# Swapping side chains in a minibinder against a BON domain-containing protein

The target is a BON domain-containing protein from Geodermatophilus obscurus.

Target sequence: MSEMSTDRSPELGQYEIRLEGRLHSRWAAWFDGMSLTNESDGTTVLSGPVVDQAALHGLLQKVRDAGLPLISVAQVDPPRPMCPAPSLADPSTHTGRST

Starting binder sequence: SSRFRFIVKGDTLELTYIYTDKDGNTYVLTGTGKLDPDDGKYHITFKLEKYDKDGELLREKTRELVSDSKNPFDIFFLMMRAIKALLDAAQ

This is the structural model for those sequences.
């Protein structure tokens, strides 16, 4: 049992995988929760959540088995309930004026 | 949090990876691969920059790889392994 791989990969997020060529919509069930879109330019886009790097790896192996050339893989930001979250507010509040 | 993009554009591969750890260090990794017409292999250059929470550059490292495969899936997996190795070395 060799668990040397550190699971520090991209966090849970939305991914978009673009392939050259078209896949029949029946393939969508094979990709477990990914949305499959055939675009008019002759490409296929898979999009959806991926929970960790092992799931991404398994997903891309399934994509390879579909036989279409890979165009891109991207992690995209999912919609957020509060887009202007004060992501850096904590450092600035105490840095501004603490004794 | 993290941001990742890998794009295949003809004979060029582009990769961007940005990761911020729990201590606030930001890792900016950029990669470019080009198909060399002389040997028919992709030659890939990665650059990693590590910044602390205040934006100070702590570390910079460049790594070069050559892929024996022209298959973009194989190159993607190679790049993902290289990203892991660079991140581990920069910690």
């Amino acid at each position: 049992m060799s668990e040397m791989s550190t699971d520090r990969s991209p966090e849970l997020g939305q991914y978009e995988i673009r392939l050259e060529g078209r896949l029949h919509s029946r393939w969508a069930a094979w990709f477990d929760g990914m949305s499959l879109t055939n675009e008019s330019d002759g490409t296929t886009v898979l999009s959806g959540p991926v929970v960790d790097q092992a799931a991404l790896h398994g997903l891309l192996q399934k994509v390879r088995d579909a036989g279409l050339p890979l165009i891109s893989v991207a992690q995209v930001d999912p919609p957020r309930p509060m887009c202007p979250a004060p992501s850096l507010a904590d450092p600035s509040t105490h840095t501004g004026r603490s004794t | 949090s993290s941001r990742f993009r890998f794009i295949v554009k003809g004979d060029t591969l582009e990769l961007t990876y940005i990761y911020t750890d729990k201590d606030g260090n930001t890792y900016v990794l950029t990669g470019t691969g080009k198909l060399d017409p002389d040997d028919g292999k992709y030659h890939i250059t990665f650059k990693l920059e590590k910044y602390d929470k205040d934006g100070e550059l702590l570390r910079e490292k460049t790594r070069e790889l050559v892929s024996d495969s022209k298959n973009p899936f194989d190159i993607f997996f190679l790049m993902m392994r290289a990203i892991k190795a660079l991140l581990d070395a920069a910690q």

All structures and outcomes here are computed predictions, and none has been measured.

## Serine 1 to tyrosine, aspartate 21 to tyrosine

These binder swaps seem to leave predicted affinity intact. The pose shifts, but neither position holds a steady target contact before or after, so the new rings probably add little. The starting design stays.

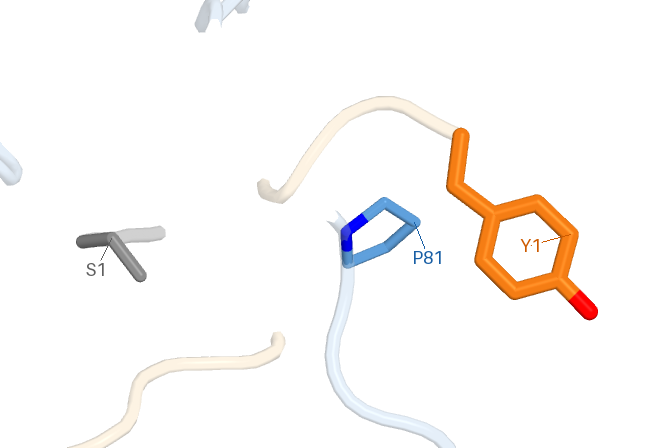
Serine 1 to tyrosine with target Pro81, showing the old side chain in gray, the new in orange and the target in blue. Here and below, any dashes link polar atoms that lie close in one sampled model; the discussion ignores those that don't recur across predictions.

## Phenylalanine 4 to asparagine, phenylalanine 6 to proline

This mutant's predicted affinity falls far below that of the starting design. Originally, the binder's Phe4 and Phe6 rest against target Val73 and Leu70, respectively, while their backbones hydrogen-bond to those of target Gln75 and Val73. The mutant cannot be placed reliably. Both rings are gone, and proline, lacking a backbone NH, may also disrupt strand pairing.

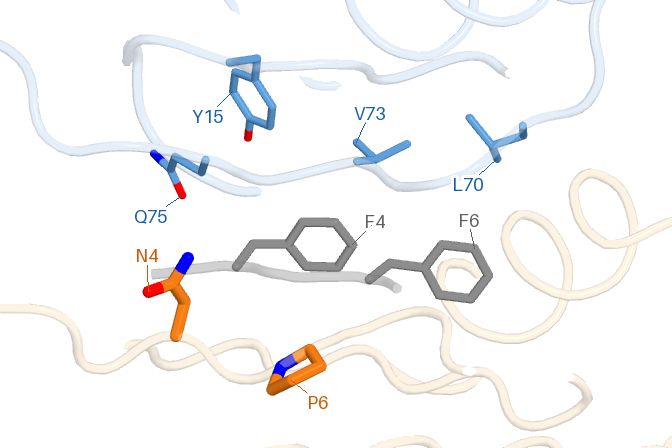
Phenylalanine 4 to asparagine and phenylalanine 6 to proline, overlaid on the earlier pose, with target Tyr15, Leu70, Val73 and Gln75.

## Serine 1 to isoleucine, phenylalanine 6 to leucine

Relative to the starting design, these swaps weaken the modelled interaction. Binder position 1 remains unengaged. Leu6 keeps the backbone bond to target Val73 but loses the contact with Leu70, perhaps because it reaches less far than phenylalanine.

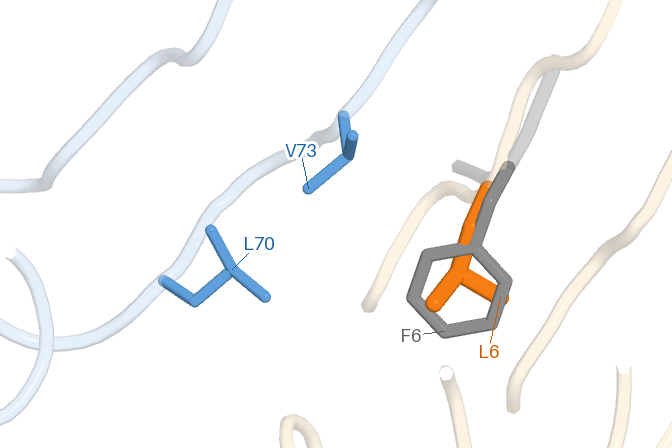
Phenylalanine 6 to leucine, with target Leu70 and Val73.

## Phenylalanine 76 to lysine, phenylalanine 77 to tyrosine

With these swaps in place, the binder is predicted to underperform the starting design badly. In the original binder helix, Phe76 meets target Leu60 and Val73, and Phe77 meets His57 and Leu60. No dependable pose emerges for the mutant. Burying lysine's charge is a plausible cost, though tyrosine's hydroxyl may contribute.

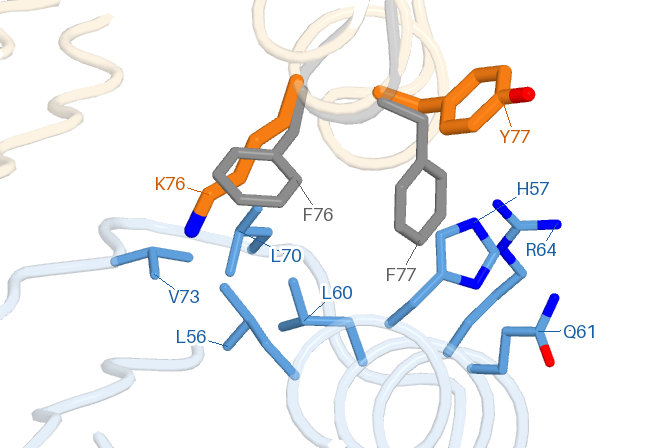
Phenylalanine 76 to lysine and phenylalanine 77 to tyrosine, overlaid on the earlier pose, with target His57, Leu60 and Val73.

## Leucine 13 to valine, isoleucine 83 to arginine

This pair seems to enhance predicted affinity. Neither binder position, 13 in the second strand or 83 in the helix, touches the target steadily before or after. The pose shifts, but the contacts do not explain the gain. This mutant becomes the best design so far.

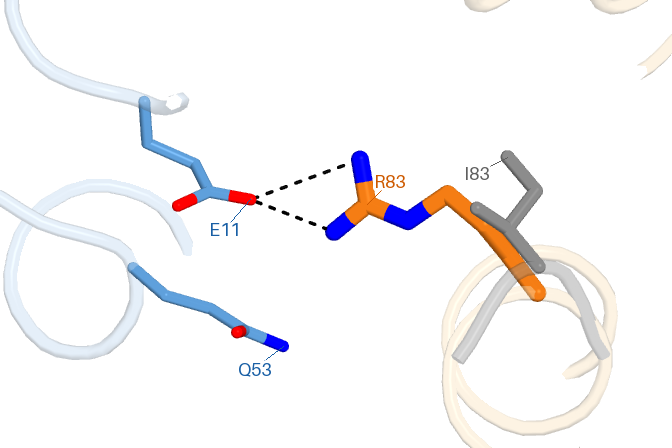
Isoleucine 83 to arginine, with target Glu11 and Gln53.

## Arginine 5 to alanine, phenylalanine 76 to tryptophan

The computed affinity of this mutant roughly equals that of the best design so far. Binder position 5 only grazes target Val73 and Ala74 either way. Trp76 retains target Leu60 and Val73 and also reaches Leu56, suggesting room for a larger ring. Neither swap is kept.

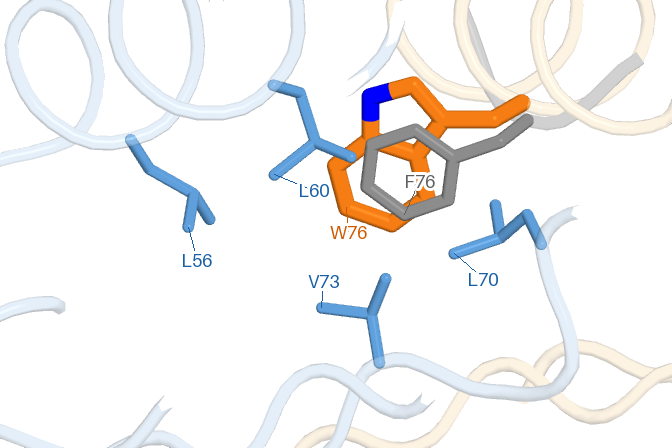
Phenylalanine 76 to tryptophan, with target Leu56, Leu60, Leu70 and Val73.

## Phenylalanine 6 to asparagine, aspartate 74 to glutamate

Relative to the best design so far, these swaps make the predicted interaction far weaker. The binder adopts a different pose: Asn6 loses target Leu70, and its backbone bonds to Gln75 instead of Val73. The binder's Asp74 forms a salt bridge with target Arg64, which Glu74 fails to keep despite its equal charge. Either change could be responsible.

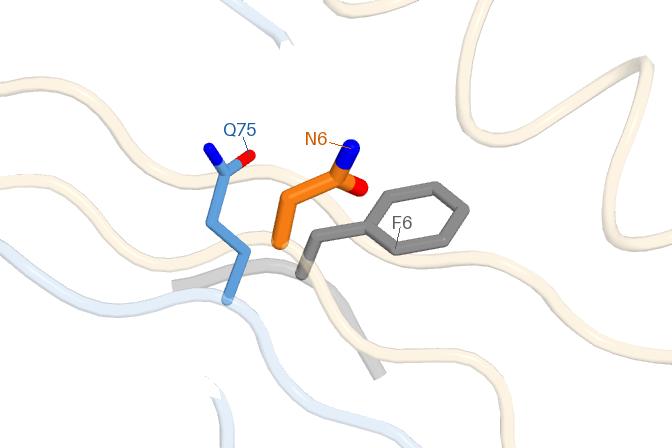
Phenylalanine 6 to asparagine, with target Gln75.

## Phenylalanine 4 to asparagine, asparagine 71 to glutamate

Carrying this pair, the binder is expected to underperform the best design so far. Its Asn4 preserves the backbone bond to target Gln75 but gives up the ring's packing against Val73 and Gln75, a likely cost. Binder loop position 71 still only brushes target Arg64. As the pose shifts, binder Met80 gains target Leu56, while binder Val8 loses its packing against Ile71.

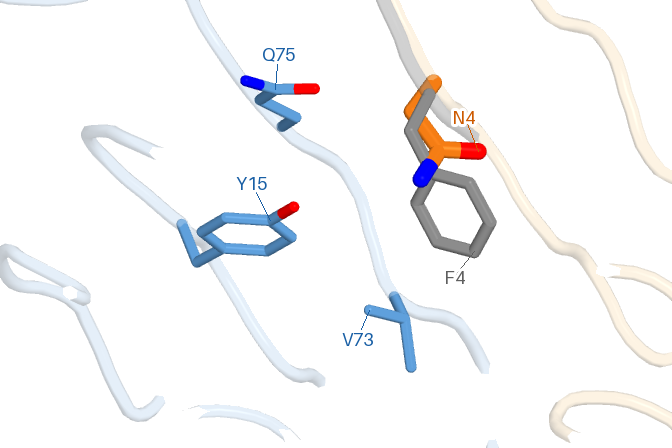
Phenylalanine 4 to asparagine, with target Tyr15, Val73 and Gln75.

## Phenylalanine 6 to methionine, aspartate 21 to alanine

These swaps seem to diminish predicted affinity sharply. Binder Met6 keeps the backbone bond to target Val73 but loses Leu70, and position 21 stays unengaged. In the shifted pose, binder Asn71 gains target Arg64 and binder Phe76 loses Val73. A flexible chain may be a poor substitute for a flat ring, even when both are hydrophobic.

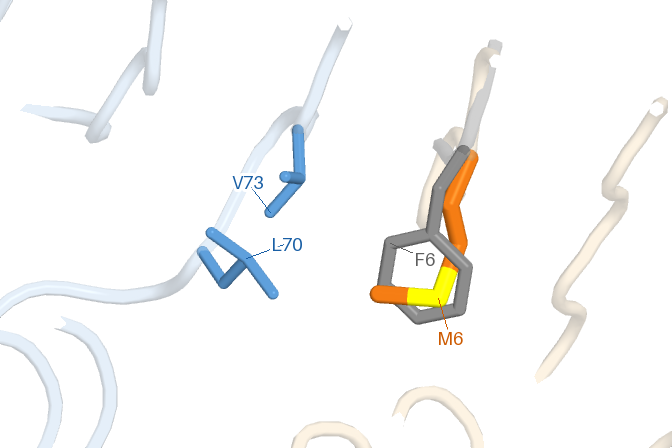
Phenylalanine 6 to methionine, with target Leu70 and Val73.

## Phenylalanine 73 to isoleucine, arginine 83 to phenylalanine

The modelled affinity conferred by this pair trails that of the best design so far. Binder Ile73 holds target Leu60, Val63 and Arg64 but misses Leu70, possibly for lack of reach. Position 83 has no lasting contact either way, though it may still matter. The pose shifts, with binder Phe4 gaining target Tyr15 and binder Phe76 losing Val73.

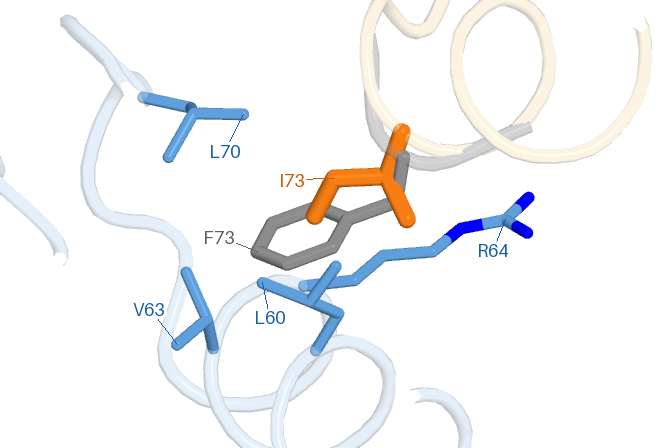
Phenylalanine 73 to isoleucine, with target Leu60, Val63, Arg64 and Leu70.

## Aspartate 21 to proline, leucine 87 to isoleucine

Compared with the best design so far, these swaps strengthen the predicted interaction. Neither position engages the target steadily before or after, but binder Phe4 now leans against target Tyr15. The effect may be indirect, through proline stiffening its loop or isoleucine adjusting the helix's packing. Both swaps are carried forward.

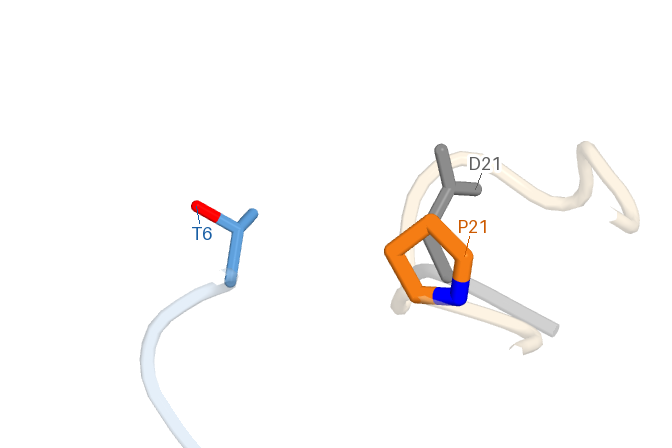
Aspartate 21 to proline, with target Thr6.

## Phenylalanine 76 to methionine, glutamine 91 to tyrosine

With these swaps in place, the binder is predicted to roughly match the best design so far. Its Met76 keeps target Leu60 and Val73 and adds Leu70, while terminal position 91 stays unengaged. The pose shifts and binder Phe4 loses target Tyr15. Position 76 apparently needs no ring, but neither swap is kept.

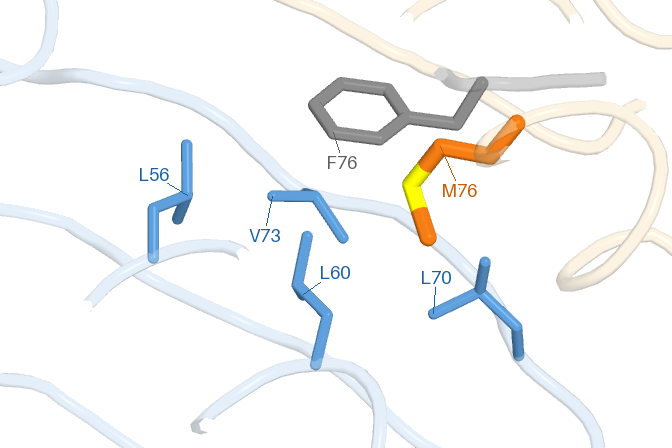
Phenylalanine 76 to methionine, with target Leu56, Leu60, Leu70 and Val73.

## Tyrosine 17 to tryptophan, glutamine 91 to leucine

This pair appears to lower computed affinity. Tyr17, in the binder's second strand, lightly touches target Pro10, whereas Trp17 has no steady contact. Position 91 has none in either form. So small a change in contacts leaves the decline largely unexplained.

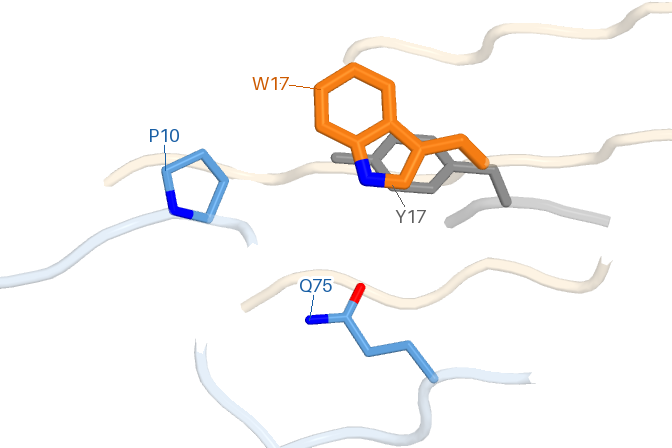
Tyrosine 17 to tryptophan, with target Pro10 and Gln75.

## Arginine 3 to threonine, phenylalanine 6 to tyrosine

This mutant's predicted affinity trails that of the best design so far. Binder position 3 skims target Gln75 and Asp77 either way. Tyr6 retains target Leu70 and the backbone bond to Val73, and adds packing against Val73. Its hydroxyl may suit these nonpolar neighbours poorly, or removing the binder's Arg3 may sacrifice some attraction to target Asp77.

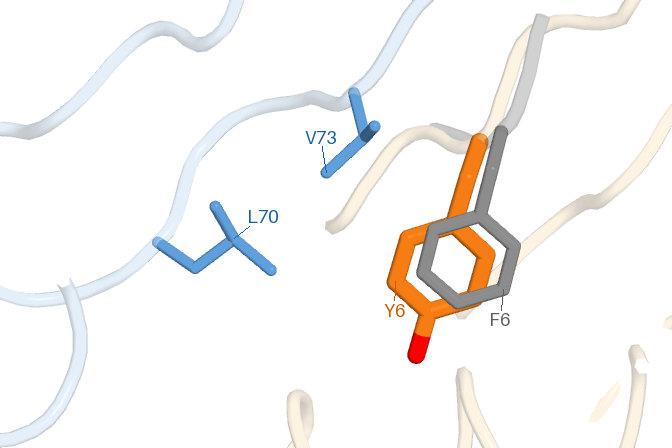
Phenylalanine 6 to tyrosine, with target Leu70 and Val73.

## Phenylalanine 4 to leucine, valine 8 to isoleucine

Relative to the best design so far, these swaps weaken the modelled interaction. Both positions keep their backbone bonds, but binder Leu4 loses the ring's packing against target Tyr15, Val73, Ala74 and Gln75, plausibly the main cost. Binder Ile8 retains target Ile71 but loses Leu70, and binder Arg5 no longer rests against Ala74.

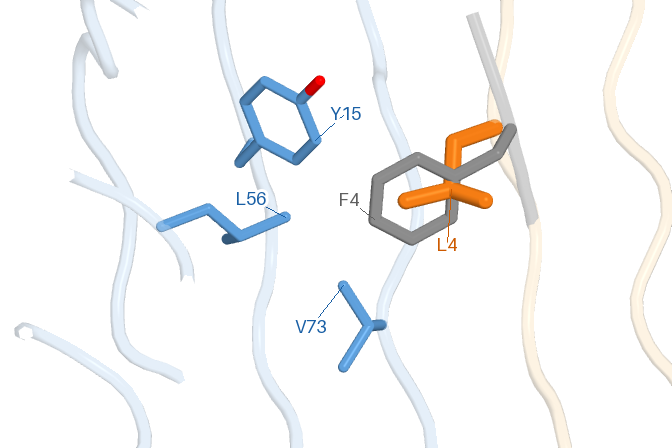
Phenylalanine 4 to leucine, with target Tyr15, Leu56 and Val73.

## Valine 8 to methionine, phenylalanine 76 to leucine

With this pair in place, the binder is predicted to outperform the best design so far. Its Met8 keeps the backbone bond to target Ile71 but drops the packing against Leu70 and Ile71. Leu76 holds target Leu60 and loses Val73. The pose shifts: binder Ile7 gains target Ser72, binder Phe77 gains Gln61, and binder Arg5 loses Ala74. The binder may settle better as a whole, though neither swap can be credited alone. Both are kept.

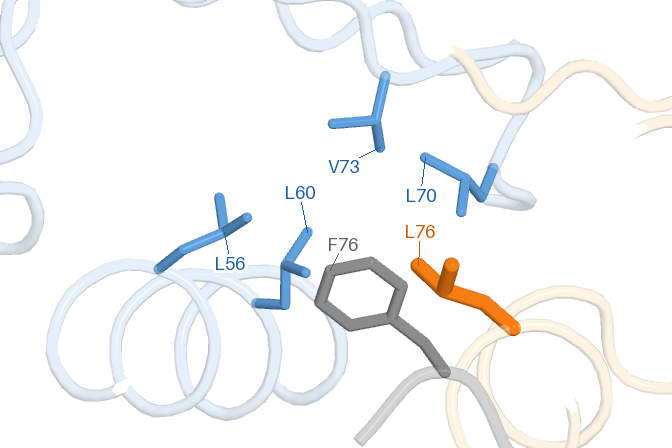
Phenylalanine 76 to leucine, with target Leu56, Leu60, Leu70 and Val73.

## What this target wants from a binder

That last mutant is the best overall and is predicted to bind far better than the start. It carries Met8, Val13, Pro21, Leu76, Arg83 and Ile87.

Final binder sequence: SSRFRFIMKGDTVELTYIYTPKDGNTYVLTGTGKLDPDDGKYHITFKLEKYDKDGELLREKTRELVSDSKNPFDILFLMMRARKALIDAAQ

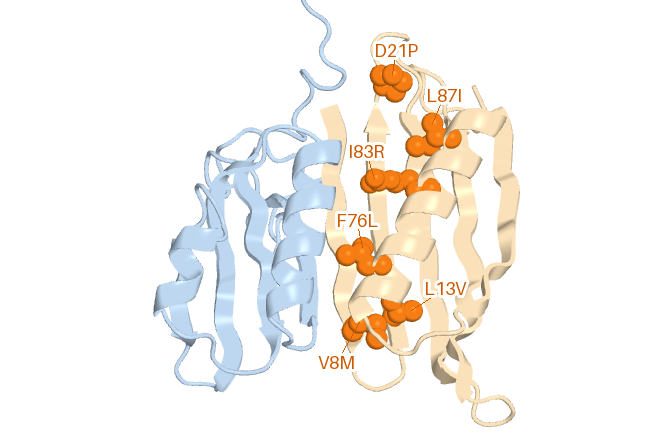
The final complex, with the target pale blue, the binder pale orange and side chains that differ from the start as orange spheres.

The predictions favor a binder strand whose backbone at positions 4, 6 and 8 pairs with target Gln75, Val73 and Ile71. Phenylalanine is preferred at 4 and 6, covering target Val73 and Leu70. Every mutant replacing either fares worse, although each carries a second swap.

They also favor a hydrophobic face on the binder helix: Phe73 against target Leu60, Val63, Arg64 and Leu70, and Phe77 against target His57, Leu60 and Gln61. Binder position 76 accepts varied nonpolar side chains, with leucine in the best design. Binder Asp74 adds a salt bridge to target Arg64, and in the final pose binder Arg83 hydrogen-bonds to target Gln53.

The predictions argue against proline in the pairing strand, charge at 76, and giving up the phenylalanines at 4, 6 or 73. They also suggest that swaps away from the interface can help, and that added contacts need not mean a better design.